# Nanobody variants against a TfoX C-terminal domain-containing protein

Our target is a TfoX C-terminal domain-containing protein from Pseudomonadota.

Here is the target sequence: MTASPPEDPPLRALPNLGPASERMLHAAGICTPAALRALGAVPAFVAVRQVGQQPSLNLLWALEGALSGRDWKAVALHERTALLMQLEDLSTRNFPWVYK

And here is our starting nanobody, numbered sequentially along the chain: EVQLLESGGGEVQPGGSLRLSCAASGFTFDASSMSWYRQAPGKQREWVSTISEDGSTSYAESVKGRFTISRDNAKNTLYLQMSSLRAEDTAVYYCAKPVLRTIPSSGHRVLIMYWGQGTLVTVKP

Folding the sequences together gives this model.
């Protein structure tokens, strides 16, 4: 008997996330909380945008909140600048290298 | 190296059915999620469906109930069964696989989507 996945619910069951967030993550090929944790909130948001989903920044706050155990509104209030700087940095680095 | 080859596209009347296939090689197929995307002329690429490594599936709202994604891990093949086809389903359909990469200089993680060459589905008006 395996009891493993009680700590790995579906993405839509994570705090701050729901079915719409899950669909966008699935579109980017991010199918599990473990994959989301391995990737991180900013890289996951970039991946969602790169595959043609049009997420708002609310998704970014929600992803960071889900990973860090915080409400997305607190993330948007207190972490906005830091996350936007990371987003800008990663978007710049990814742009010239990723075509496959 | 990752290689993805789609087939099964063609012309079909509205209400008809087609089954697309994607032959995959160069990676451990059963350990990867796989997706279908499509791109209509003059439009952005749009997600259609994803099947996870454990077989869980998800669909774009526009195709729910009409399309079924499946995989055959013994044959390294991804499928898309399309039924009740409509003119707006006309597009080039792409098989896709995510790959996680780590940027060596910074340790940052990025996700790269590998695409096949696509197979054209035309639903005649």
């Amino acid at each position: 008997m395996t009891a493993s996945p009680p700590e790995d619910p579906p993405l839509r069951a994570l705090p701050n996330l729901g079915p719409a967030s899950e669909r966008m993550l699935h579109a980017a090929g991010i199918c599990t909380p473990a994959a989301l944790r391995a990737l991180g909130a900013v890289p996951a948001f970039v991946a969602v945008r790169q595959v043609g989903q049009q997420p708002s920044l609310n998704l970014l706050w929600a992803l960071e909140g889900a990973l860090s155990g915080r409400d997305w509104k607190a993330v948007a209030l207190h972490e906005r600048t830091a996350l936007l700087m990371q987003l800008e940095d990663l978007s710049t680095r990814n742009f010239p290298w990723v075509y496959k | 190296e990752v290689q993805l080859l789609e087939s099964g596209g063609g012309e079909v009347q509205p209400g008809g059915s087609l089954r697309l296939s994607c032959a995959a090689s160069g990676f451990t197929f059963d350990a990867s999620s796989m997706s279908w995307y499509r791109q209509a002329p003059g439009k952005q690429r749009e997600w259609v469906s994803t099947i996870s490594e454990d077989g869980s599936t998800s669909y774009a709202e526009s195709v729910k109930g009409r399309f079924t994604i499946s995989r055959d891990n013994a044959k390294n093949t991804l499928y898309l069964q399309m039924s009740s086809l409509r003119a707006e389903d006309t597009a080039v359909y792409y098989c896709a696989k995510p790959v996680l990469r780590t940027i060596p200089s910074s340790g940052h993680r990025v996700l790269i989507m590998y695409w096949g060459q696509g197979t054209l589905v035309t639903v005649k008006p």

Nothing here comes from an assay; every structure and every effect on binding is a model's prediction.

## 1. Mutant V110Y

Relative to the parent, our best design so far, V110Y is predicted to bind better. In CDR3, the valine only grazes the target's L39 and L90, whereas tyrosine rests against target F95. Elsewhere, binder I103 picks up target R93, and binder L100 lets go of target L39. The pairing of aromatic rings plausibly accounts for the gain. We carry V110Y forward.

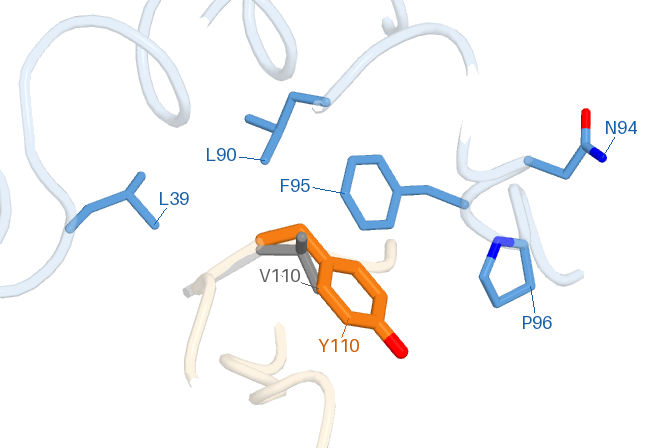
V110Y, with the old side chain in gray, the new one in orange, and target residues L39, L90, N94, F95 and P96 in blue. In every panel, a dashed line is a polar contact in that particular model; some don't hold up in repeat predictions, and the text doesn't count them.

## 2. Mutant P98A

The P98A variant is expected to bind the target far less tightly than the parent. This CDR3 proline lies against G29 in a target loop, and with alanine there is no reliable placement of the binder. Glycine leaves its backbone open to close approach, so the proline ring may supply a snug fit while also stiffening CDR3. We keep proline.

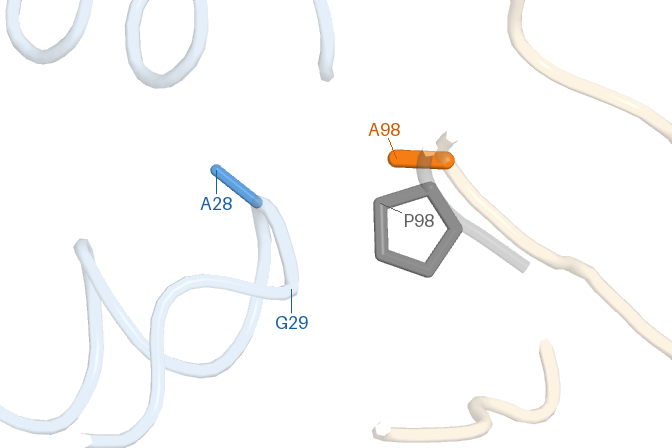
P98A laid onto the parent's pose, beside target A28 and G29.

## 3. Mutant L111M

Following L111M, we expect the target to be bound less well than by the parent. Leucine at this CDR3 position nestles against a hydrophobic patch made of the target's I30, L39 and A47. Methionine holds on to L39 and A47 but loses I30. Both side chains are greasy, so the likely difference is shape: branched leucine covers this patch better than a slender, flexible chain. Leucine stays.

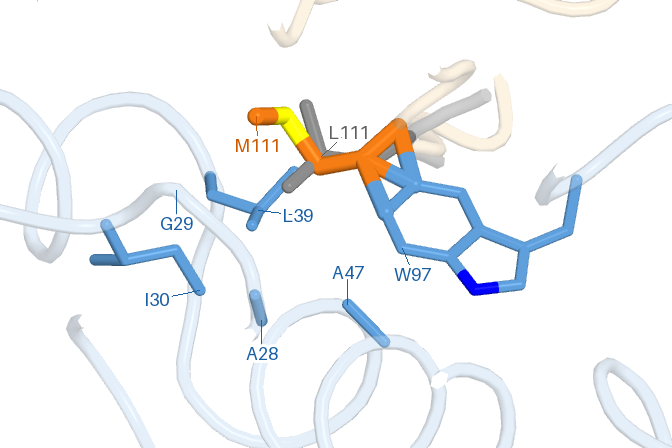
L111M among target residues including I30, L39 and A47.

## 4. Mutant M113L

Compared with the parent, M113L is predicted to bind much worse. The methionine, also in CDR3, touches both A28 in a target helix and W97 in the target's tail. The leucine mutant yields no trustworthy arrangement of the complex, so we can't say which contacts survive. Perhaps the shorter leucine has trouble spanning that gap. The parent stands.

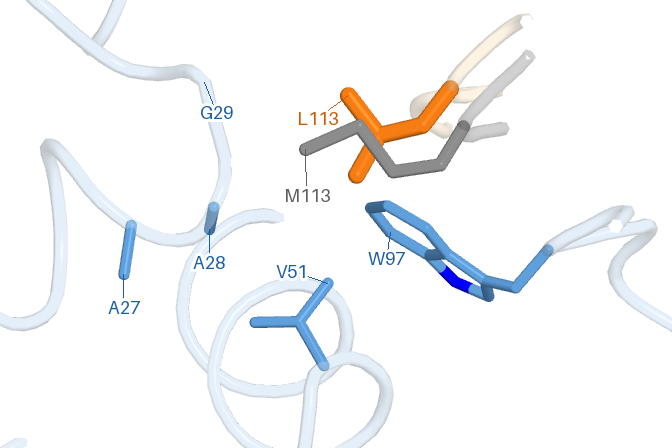
M113L near target A27, A28, G29, V51 and W97.

## 5. Mutant R109K

The R109K variant is expected to bind the target more tightly than the parent. Arginine at this CDR3 position hydrogen-bonds to the backbone of target A38 and leans on A38 and its neighbour L39. Lysine preserves the hydrogen bond and the positive charge but gives up the packing. Nothing new appears, so the contacts don't explain the improvement. Our parent now carries V110Y and R109K.

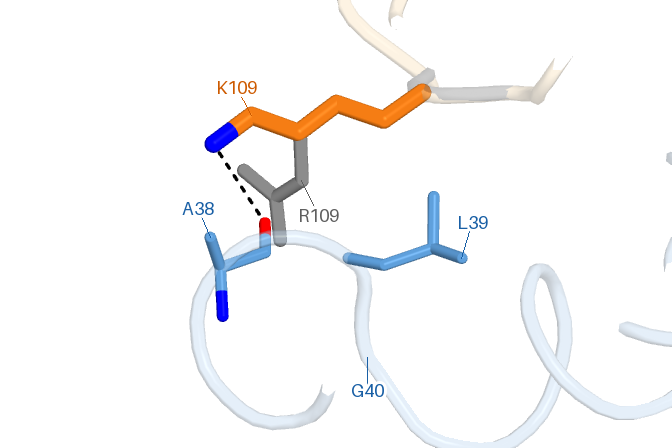
R109K beside target A38, L39 and G40.

## 6. Mutant P98Y

After P98Y, the target is predicted to be held far more weakly than by the parent. We remove the CDR3 proline that sits on target G29, and the modelled complex becomes too uncertain to read. Both small alanine and bulky tyrosine fare badly here, which suggests that proline's compact ring or its constraint on the backbone is what matters. We stay with proline.

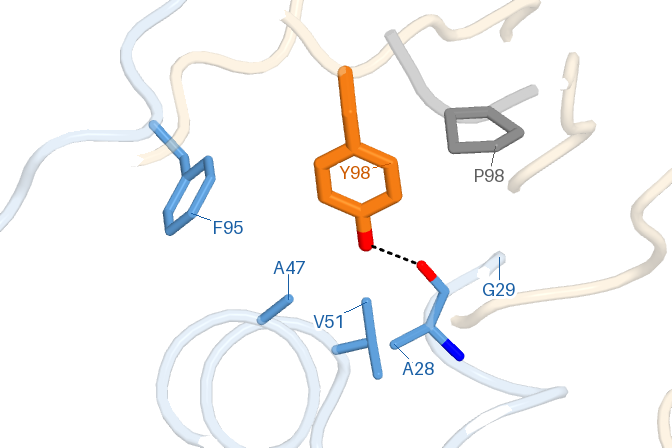
P98Y with target A28, G29, A47, V51 and F95.

## 7. Mutant K109V

Relative to the parent, K109V is computed to bind far worse. Valine in this CDR3 position touches the target's A38 and L39, but its side chain cannot donate lysine's hydrogen bond to the A38 backbone. The binder shifts, bringing its L100 onto target A35 and its L111 onto target G29. Meanwhile its S33, Y37 and S52 lose their contacts with target G29, V51 and C31, respectively. Arginine and lysine both make the bond to A38, so it may help anchor the binder. We keep lysine.

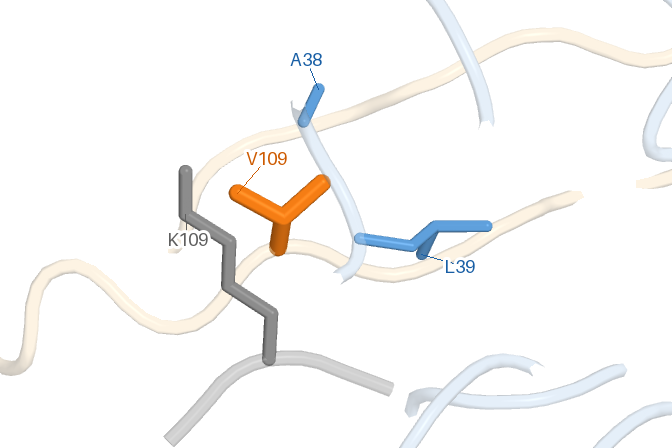
K109V next to target A38 and L39.

## 8. Mutant E53D

The E53D variant is predicted to bind much less tightly than the parent. This CDR2 glutamate merely brushes the target's C31 and T32, and aspartate offers the same charge on a chain just one carbon shorter. Yet the mutant has no convincing bound position. Such faint contacts don't account for so large an effect, and we retain glutamate.

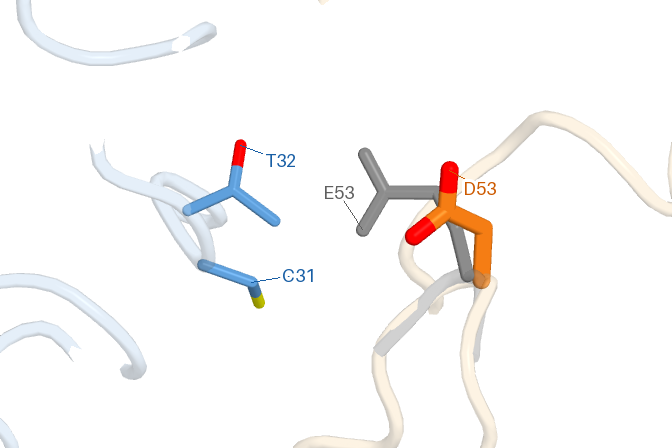
E53D overlaid on the parent's pose, near target C31 and T32.

## 9. Mutant S35Y

Following S35Y, we expect the target to be bound far less well than by the parent. The CDR1 serine sits just within reach of the target's H26 and A27. With tyrosine we get no dependable picture of the complex. Binder T50 and Y37 hydrogen-bond to the backbone of those same target residues, so a large ring may crowd a closely fitted region. Serine stays.

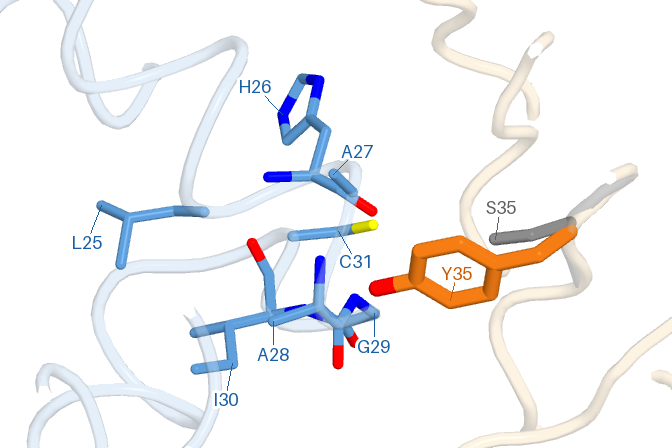
S35Y laid onto the parent's pose, along target residues L25 through C31.

## 10. Mutant M113N

Set against the parent, M113N is predicted to bind much worse. In the current parent, this CDR3 methionine lies against target W97, while its backbone hydrogen-bonds to the backbone of target V98. Asparagine leaves the binder's placement unresolved. It is short and polar, and presumably a poor partner for the broad face of a tryptophan. The parent is unchanged.

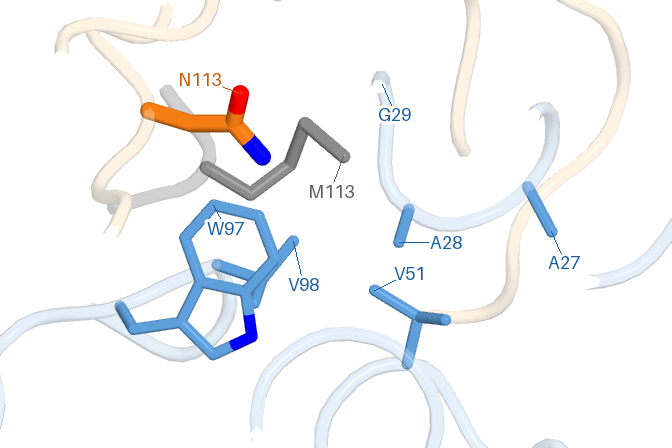
M113N among target residues including A28, V51, W97 and V98.

## 11. Mutant S106Q

The S106Q variant is expected to hold the target far less tightly than the parent does. Serine at this CDR3 position makes only glancing contact with target R93, and glutamine does the same. The longer polar side chain gains no new partner, but the contacts offer no reason for the large drop either. We set this change aside.

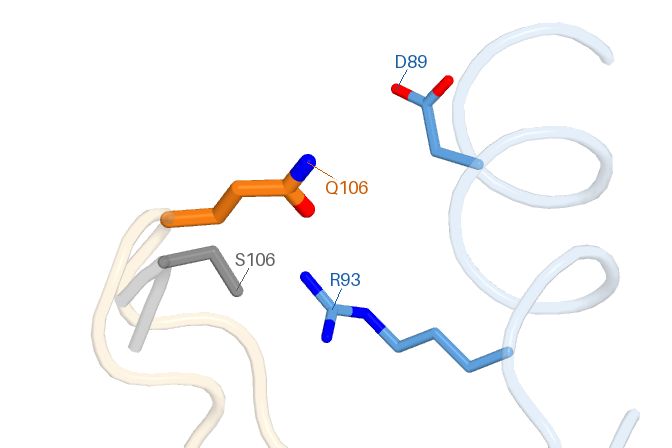
S106Q near target D89 and R93.

## 12. Mutant S58H

With S58H, the target is predicted to be bound much more weakly than by the parent. The CDR2 serine tucks against target H26 and hydrogen-bonds to it. Histidine instead skims the target's D8, P9, P10 and T32, and the whole binder moves.

Binder W47 and T50 now meet target C31, and binder Y37 switches its hydrogen bond from the backbone of target A27 to that of H26. Y37 also leaves target V51, and binder S33 loses its bond to target G29. The fit beside H26 seems to need a small hydroxyl-bearing residue, so we keep serine.

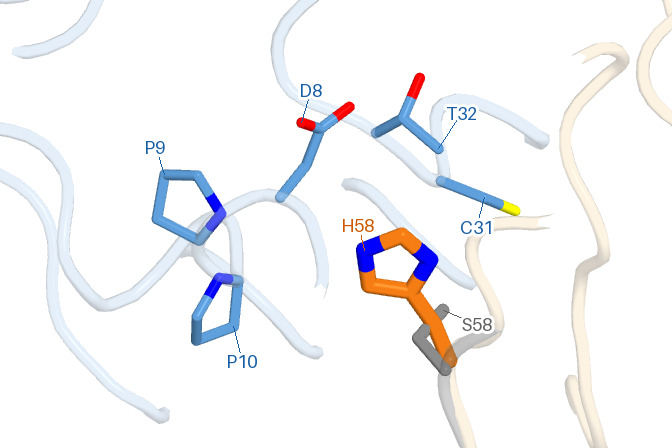
S58H with the parent laid onto the new pose, near target D8, P9, P10, C31 and T32.

## 13. Mutant T50Y

Relative to the parent, T50Y is predicted to bind worse. This CDR2 threonine rests on target H26 and hydrogen-bonds to its backbone, whereas tyrosine lies against target C31 and T32. Again the binder shifts: its Y37 trades the backbone of target A27 for that of H26 and leaves target V51, and its S33 releases target G29. New contacts from binder L100 to target A38 and from binder H108 to target L90 apparently don't compensate. The ring may simply be too large for the original fit. Threonine stays.

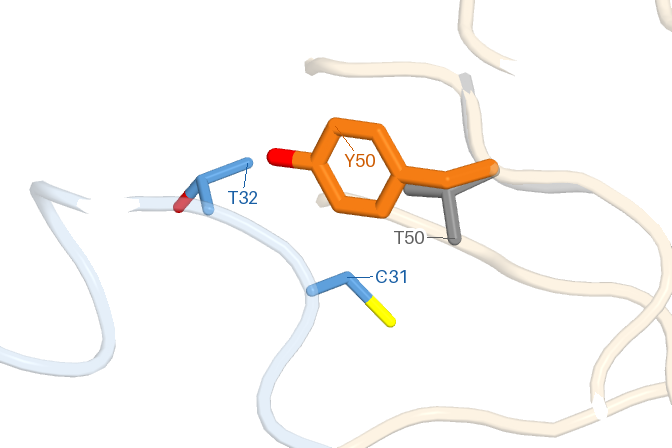
T50Y with the parent laid onto the new pose, beside target C31 and T32.

## 14. Mutant H108E

The H108E variant is computed to bind the target far less tightly than the parent. The CDR3 histidine has only a light touch on target L90, and with glutamate the binder finds no well-defined position. The new negative charge might be unwelcome near the target's D89, but that is a guess which the contacts can't confirm. We retain histidine.

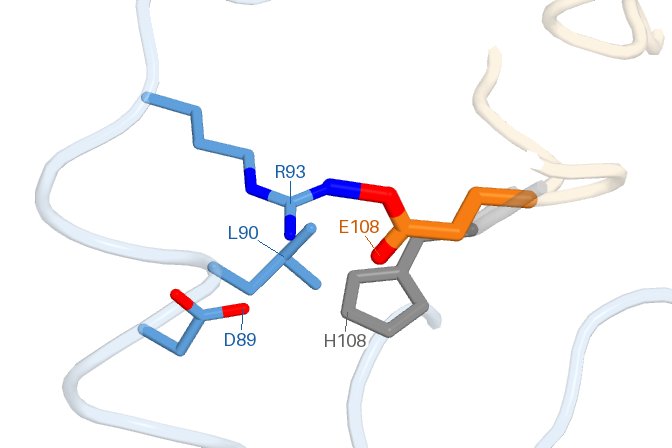
H108E with target D89, L90 and R93.

## 15. Mutant S106W

Following S106W, we expect a much weaker hold on the target than the parent has. Where the CDR3 serine hardly reaches target R93, tryptophan presses against both R93 and F95. Binder K109 and L111 also gain packing against target A38 and G29, respectively.

But look at the cost. Binder S33 and T50 lose their hydrogen bonds to the target backbone at G29 and H26, and binder Y37 comes off target V51. Those losses may outweigh the gains, and since glutamine also fares badly, the loop may need a small residue here. We keep serine.

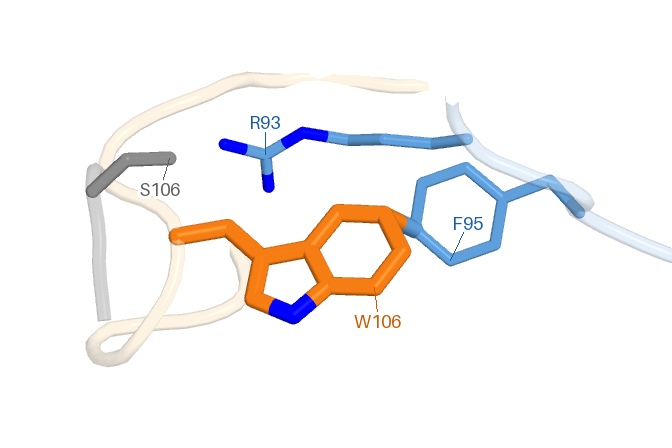
S106W beside target R93 and F95.

## 16. Mutant M113L, with R109K present

Compared with the current parent, M113L is predicted to bind far worse, just as it was before we adopted R109K. This time we have a structure to read. Leucine maintains the CDR3 contact with target W97, but the backbone hydrogen bond to target V98 is gone. Binder Y37 also loses target V51, while binder H108 gains target L90. Evidently touching W97 isn't enough, and leucine's shorter, branched shape may seat the target's tail less well. We leave the parent as it is.

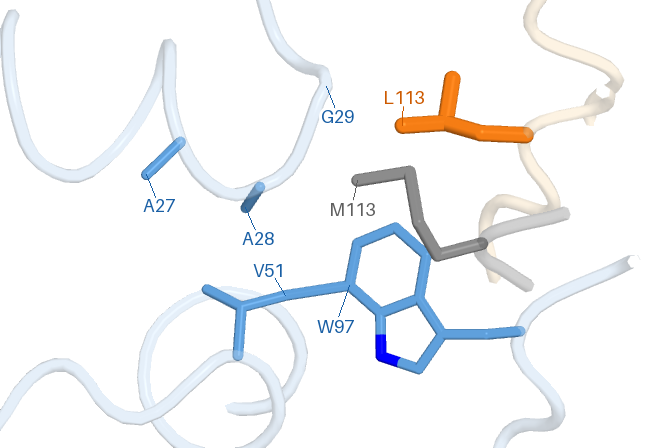
M113L with target A27, A28, G29, V51 and W97.

## 17. Mutant M113Y

The M113Y variant is expected to bind the target more tightly than the parent. Tyrosine in this CDR3 position preserves methionine's contact with target W97 and the backbone bond to target V98. It also settles against target A28 and V51 and hydrogen-bonds to the A28 backbone, although binder I112 slips off V98.

Reach offers a plausible reading of this position. Leucine and asparagine fall short, methionine is long enough to serve, and tyrosine links the target's helices to its tail with a broad ring and a polar tip. We carry M113Y forward.

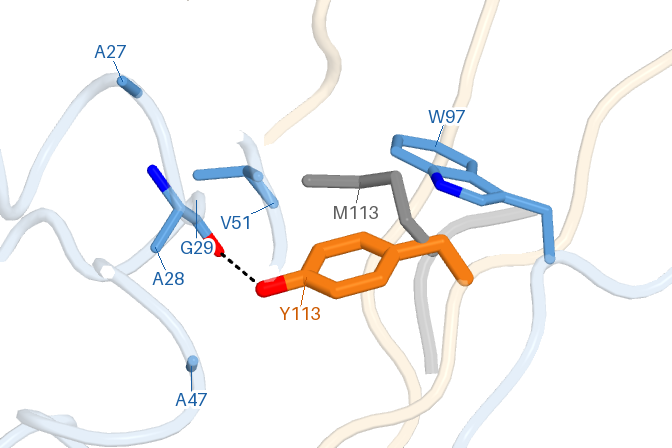
M113Y among target A27, A28, G29, A47, V51 and W97.

## What this target wants from a binder

Our best design combines V110Y, R109K and M113Y. It is predicted to bind far better than the starting nanobody, and its interface is modelled with confidence.

Here is its sequence: EVQLLESGGGEVQPGGSLRLSCAASGFTFDASSMSWYRQAPGKQREWVSTISEDGSTSYAESVKGRFTISRDNAKNTLYLQMSSLRAEDTAVYYCAKPVLRTIPSSGHKYLIYYWGQGTLVTVKP

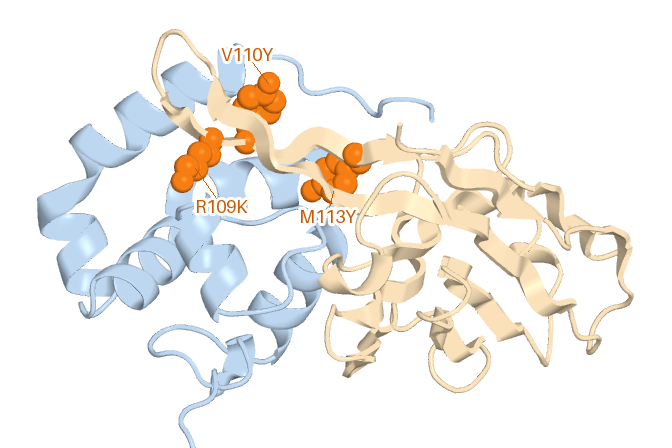
The whole final complex, with the target in pale blue, the binder in pale orange, and the side chains from R109K, V110Y and M113Y as orange spheres.

So what do the predictions favor? Along the target's stretch from H26 to C31, they favor a close fit with hydrogen bonds to exposed backbone. Binder T50, Y37, Y113 and S33 supply those bonds, to target H26, A27, A28 and G29 in that order. Binder S58 adds a bond to H26, and binder W47 covers target R23, H26 and A27. The side chains preferred at binder positions 35, 50 and 58 are small and polar, with proline preferred at 98.

In CDR3, they favor tyrosine at 110 against target F95, leucine at 111 on the target's I30, L39 and A47, and tyrosine at 113 between target A28, V51 and W97. Binder position 109 does best with a long hydrogen-bond donor for the backbone of target A38, with lysine ahead of arginine. Binder Y114 and W115, which no mutant probes, lie along the target's tail, with W115 pairing backbone to backbone.

Finally, the predictions advise against bulk at binder positions 35, 50, 58 and 106, and against shorter side chains at 109 and 113. They favor leaving binder E53 and H108 in place, however slight their contacts look. And they disfavor extra packing when it comes at the price of the hydrogen bonds along the target's backbone from H26 to G29.